Nanobody variants against a Dabb family protein

Target, a Dabb family protein from Enterobacterales: MRYIQEYCNTATYFLSYLGRIRFQEPCMIRHILLLKFTSDIKEQQLAAIKEAFIFIQHQIKGIFSVEWGNNISSENKNKGFTHAVTITFYDHKTLSNYLSHPAHNKLKELILDSVEDIIVFDYEVA

Starting nanobody (VHH): EVQLVESGGGLVQAGGSLRLSCVASGITSDLYLMAWYRQPPGNERDWVATIDEEVALYADSVKGRFTVSRDNAKNTLYLQMNSLEPEDTATYYCWDIIRNIWGQGTLVTVSS

The site is a helical surface of the target, where nonpolar A47, A48, A52, F55, L107 and L110 mix with polar Q44, Q45, E51, H58, Q59 and K106. At the start, the binder's CDR1 and CDR2 loops gather around target F55 and Q59, while CDR3 lies along the stretch from Q45 to E51. Numbering is sequential along each chain, not by an antibody scheme.

All structures and effects on binding are computed, not measured. Each variant is compared with the baseline, the best design up to that point.

Q: What does Y32G, in the binder's CDR1, do?

A: It is expected to reduce affinity. Y32 hydrogen-bonds to target Q59 and rests against K106, whereas the glycine variant cannot be placed reliably on the target. Losing both the ring and its hydroxyl probably removes an anchor, and glycine may also loosen the loop.

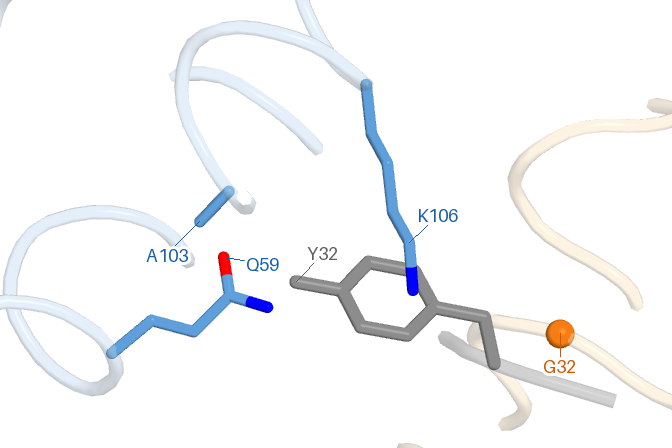
Y32G beside target Q59, A103 and K106, with the old side chain in gray, the new residue in orange and target residues in blue. Each close-up shows one of several predicted models, with close polar atoms joined by dashes; the discussion ignores those that don't recur across predictions.

Q: How does I51V, in CDR2, fare?

A: It scores above the baseline and is carried forward. Valine is one carbon shorter than isoleucine, but both only graze target F55, so the contacts do not explain the gain.

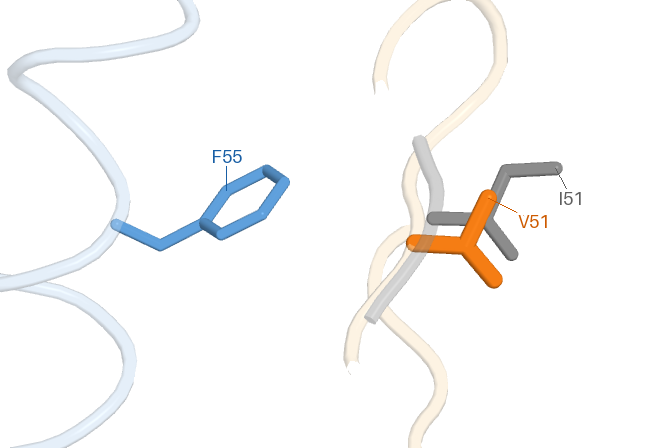
I51V beside target F55.

Q: What happens when L33Y in CDR1 is paired with W95R in CDR3?

A: The modelled interaction gets much weaker. In the baseline, L33 lies against target A52 and F55, and W95 covers A47, A48 and E51. The variant has no dependable bound arrangement. Tyrosine may crowd F55, and charged arginine may suit the alanines poorly, but the two effects cannot be separated.

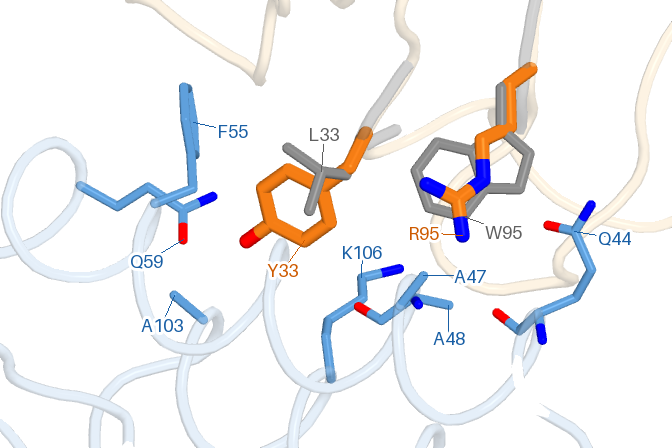
L33Y and W95R laid onto the baseline pose, with target Q44, A47, A48, F55, Q59, A103 and K106.

Q: Where does L57A, in CDR2, rank?

A: It ranks higher, and the baseline now carries V51 and A57. Alanine keeps leucine's contacts with target F55 and H58, and binder T50 gains packing against target E51. A methyl group appears sufficient here, and the smaller side chain may let neighboring residues settle closer.

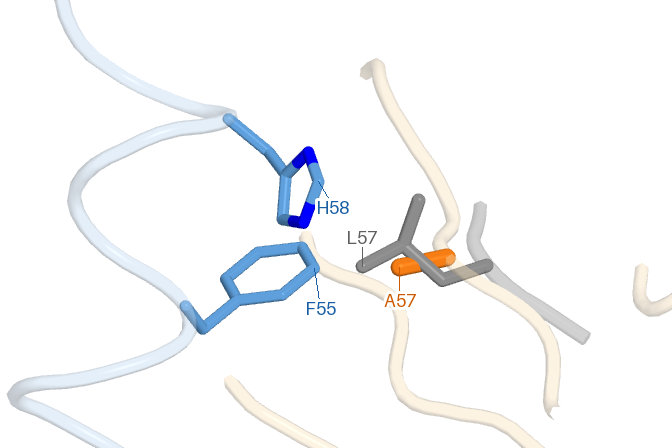
L57A beside target F55 and H58.

Q: What follows from Y32W in CDR1?

A: Predicted binding is greatly reduced. Tryptophan still leans on target K106 but lacks tyrosine's hydrogen bond to Q59. Elsewhere, binder Y37 gains a hydrogen bond to target E51, while binder T50 and V55 lose their packing against E51 and F55, respectively. The missing hydroxyl and disturbed packing plausibly outweigh the new bond.

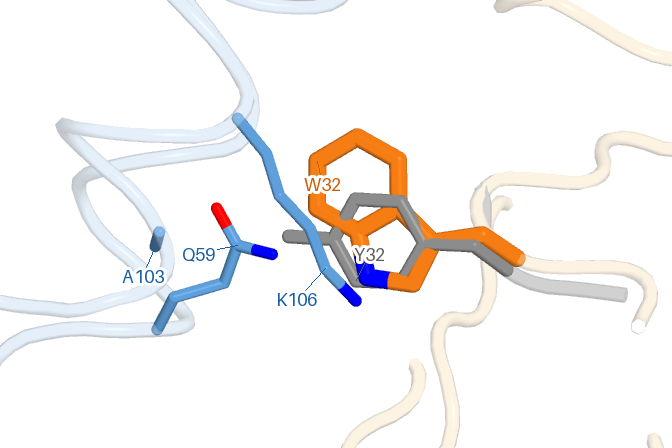
Y32W with target Q59, A103 and K106.

Q: How do E53W in CDR2 and I97F in CDR3 fare together?

A: The pair scores far below the baseline. Beforehand, binder E53 only brushes target K106, and I97 sits against A48 and E51. Afterward, no reliable complex emerges. Either aromatic ring could be too bulky for its place, though neither swap is tested alone.

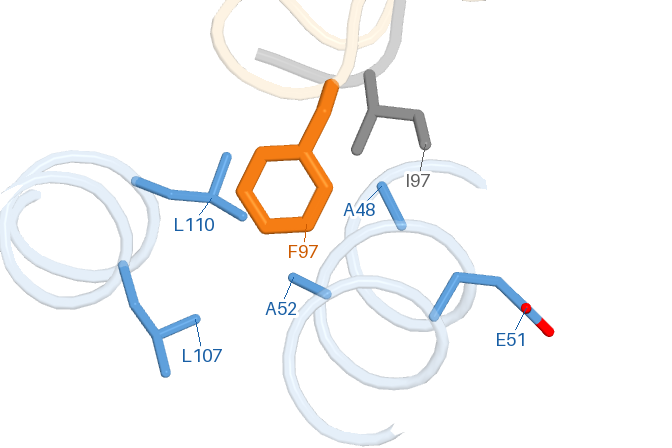
I97F with target A48, E51, A52, L107 and L110.

Q: What if Y32W is combined with I98W in CDR3?

A: Predicted binding is essentially unchanged, and neither swap is kept. W32 again touches target K106 without bonding to Q59. Where I98 meets only target L110, W98 also reaches K106 and E109. Since Y32W alone ranks far lower on this same baseline, I98W appears to compensate, probably through its broader contact.

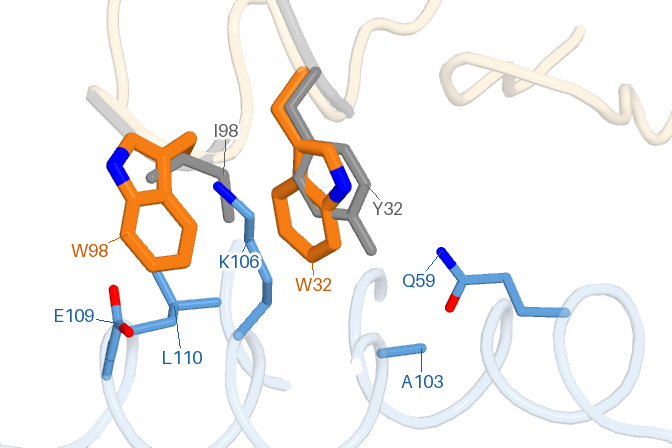
Y32W and I98W with target Q59, A103, K106, E109 and L110.

Q: What is the effect of D52Y in CDR2?

A: It is expected to reduce affinity sharply. Binder D52 lies against target F55 and hydrogen-bonds to Q59, while the tyrosine variant has no trustworthy placement. A short carboxylate is well suited to accepting a hydrogen bond from glutamine, and the much longer tyrosine probably cannot reproduce that geometry.

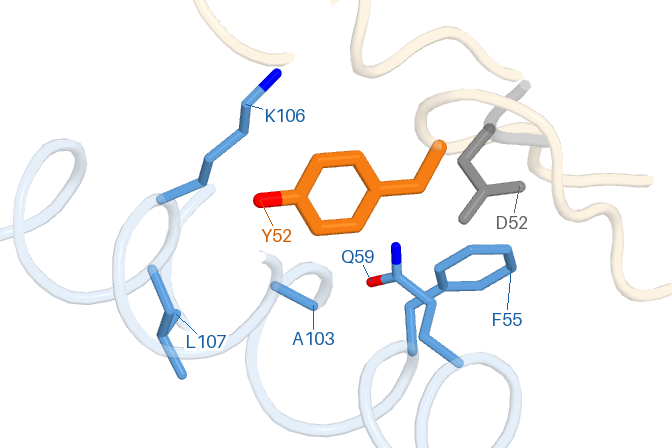
D52Y with target F55, Q59, A103, K106 and L107.

Q: How does D52F, at the same binder position, compare with the baseline?

A: It ranks far lower, and its position on the target is also uncertain. Phenylalanine might seem a natural partner for target F55, but its side chain cannot replace aspartate's hydrogen bond to Q59. Both aromatic swaps suggest that small size, polarity or both matter here.

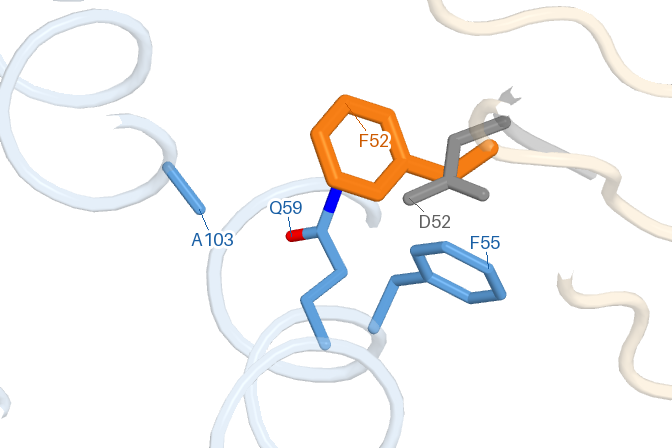
D52F laid onto the baseline pose, with target F55, Q59 and A103.

Q: What does I98L do in CDR3?

A: It scores about level with the baseline, which keeps I98. Isoleucine packs against target L110, whereas leucine only skims it, and binder T50 loses its packing with target E51. These small losses apparently matter little in an exchange between nonpolar side chains of equal size.

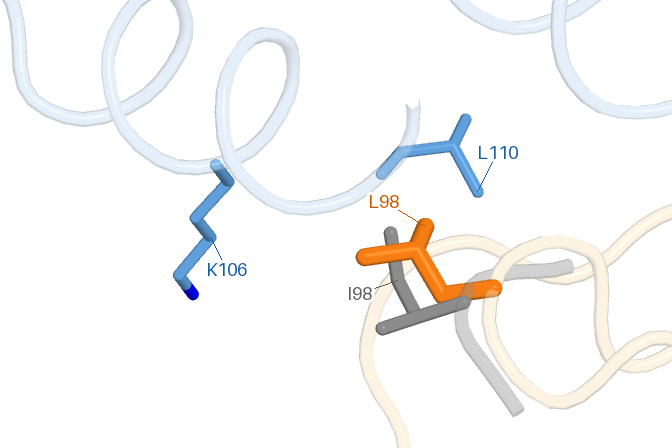
I98L beside target K106 and L110.

Q: How does the design respond to L33M in CDR1?

A: The modelled interaction gets weaker. Methionine meets target A52 and F55 just as leucine does, but binder T50 no longer rests on target E51. Branched leucine may hold this nonpolar patch more firmly than a flexible chain can, although the contacts alone do not establish why.

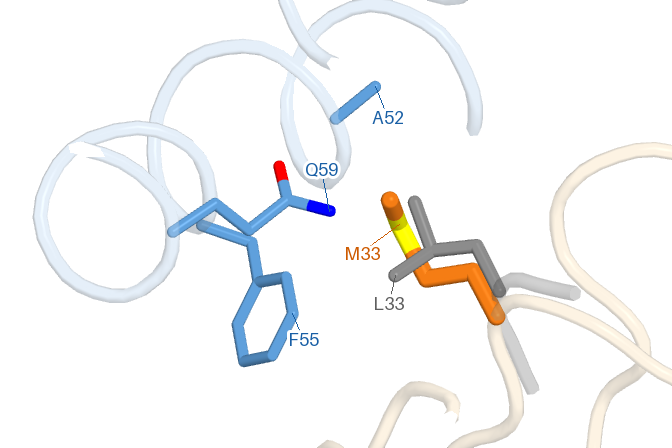
L33M with target A52, F55 and Q59.

Q: What comes of Y32R in CDR1?

A: Predicted binding falls steeply. Tyrosine's bond to target Q59 and packing against K106 give way to a complex too uncertain to interpret. Arginine can form hydrogen bonds, but it has no aromatic ring and would bring positive charge near the lysine, a likely mismatch.

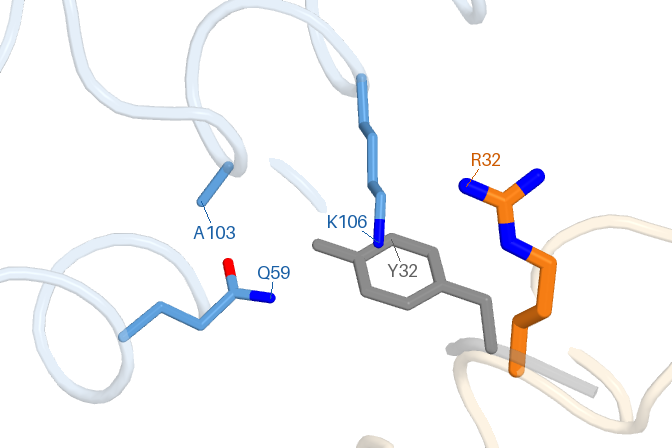
Y32R with target Q59, A103 and K106.

Q: What happens with W95I and I98Y, both in CDR3?

A: Together they are expected to enhance affinity, and both join the baseline. I95 makes no lasting contact, giving up tryptophan's hold on target A47, A48 and E51. Y98, however, extends beyond isoleucine's contact with L110 to target A52, K106 and L107. Binder W47, in the framework, also gains packing against target E51, as does binder N100 against Q45. The tyrosine ring plausibly fills a largely nonpolar patch, but this variant cannot assign the gain to either swap.

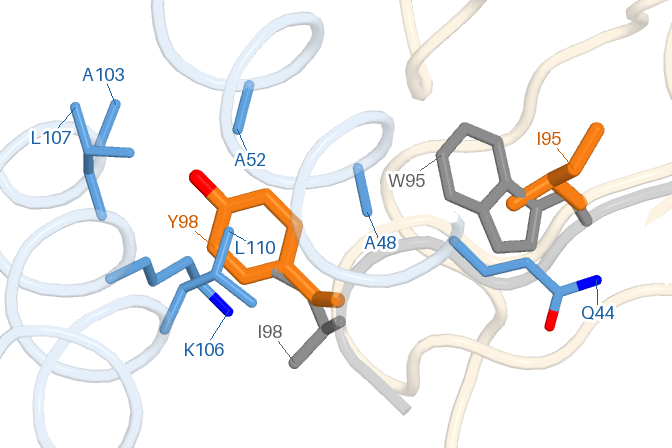
W95I and I98Y with target Q44, A48, A52, A103, K106, L107 and L110.

Q: What does V51I, restoring the starting residue in CDR2, do now?

A: Predicted binding is about the same, so V51 stays. Valine grazes target F55, while isoleucine has no persistent contact, and the binder shifts on the target. Binder L33 trades F55 for Q59, binder Y37 and W47 come against F55, and W47 loses its packing and hydrogen bond with E51. Valine's earlier advantage seems to depend on the surrounding sequence.

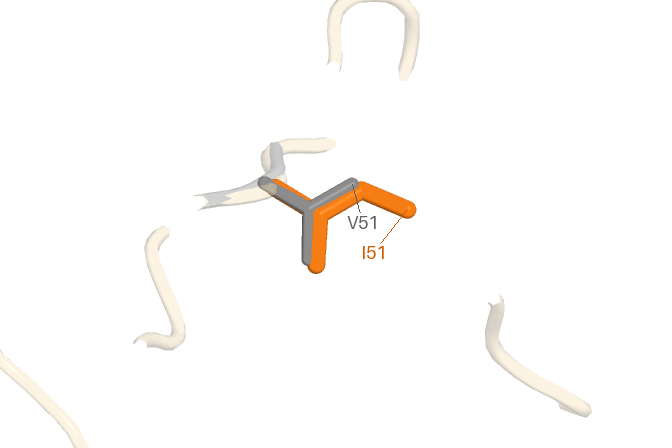
V51I with the baseline binder laid onto the new pose and no target residue near enough to draw.

Q: Where does Y98W, in CDR3, rank?

A: It ranks far below the baseline. Tryptophan retains tyrosine's contacts with target K106 and L110 but loses A52 and L107. Although it appears helpful in place of isoleucine alongside W32, its larger ring system probably cannot sit where tyrosine does.

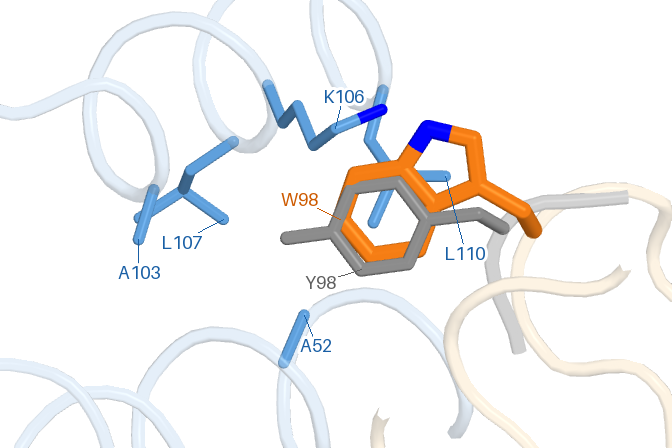
Y98W with target A52, A103, K106, L107 and L110.

Q: What is the result of Y32N in CDR1 with Y98V in CDR3?

A: The modelled interaction becomes far weaker, with no convincing bound structure. In the baseline, Y32 bonds to target Q59, both tyrosines meet K106, and Y98 also covers A52, L107 and L110. Asparagine and valine are probably too short to do the same, though each swap's share of the loss is unknown.

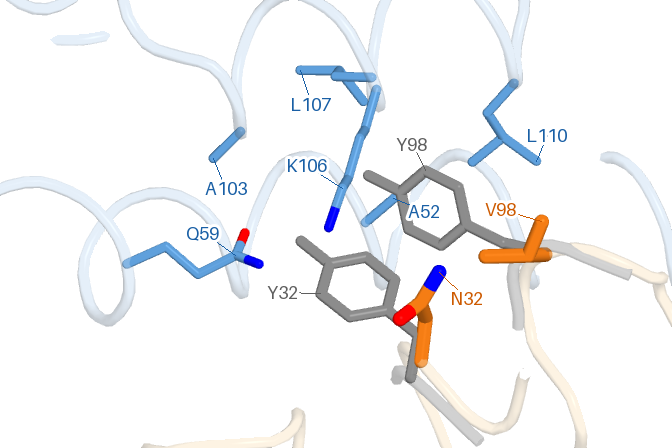
Y32N and Y98V with target A52, Q59, A103, K106, L107 and L110.

The best design overall carries I51V, L57A, W95I and I98Y: EVQLVESGGGLVQAGGSLRLSCVASGITSDLYLMAWYRQPPGNERDWVATVDEEVAAYADSVKGRFTVSRDNAKNTLYLQMNSLEPEDTATYYCIDIYRNIWGQGTLVTVSS

It ranks far above the start, and its interface is predicted with confidence.

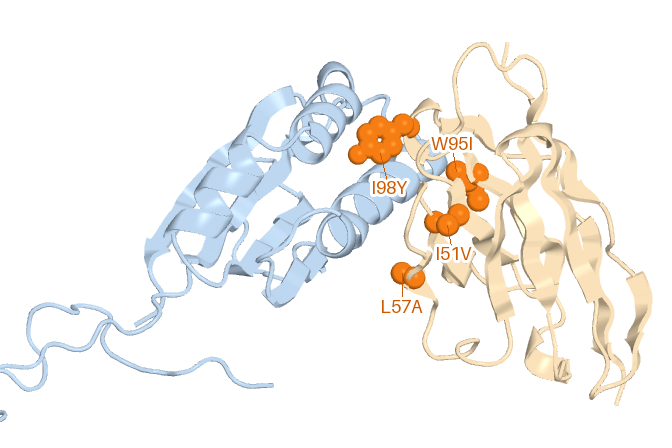
The final complex, with the target in pale blue, the binder in pale orange and side chains that differ from the start as orange spheres.

Against this target, the predictions favor a binder that surrounds target F55 with small or medium side chains: L33, T50, D52, V55 and A57. Leucine is preferred to methionine at binder position 33, and alanine to leucine at 57. They also favor hydrogen bonds to target Q59 from a short aspartate at 52 and a tyrosine at 32, which also rests on target K106. At binder position 98, tyrosine is the favored partner for target A52, K106, L107 and L110, and with it present, position 95 needs no large aromatic ring.

Completing the modelled interface, binder W47 and T50 hydrogen-bond to target E51, nonpolar I97 covers A48 and E51, and binder N100 and W102 meet Q45 and Q44. The predictions argue against replacing either Y32 or Y98, even with tryptophan, and against aromatic rings at binder position 52. They also disfavor L33Y with W95R and E53W with I97F, though that evidence applies only to the pairs.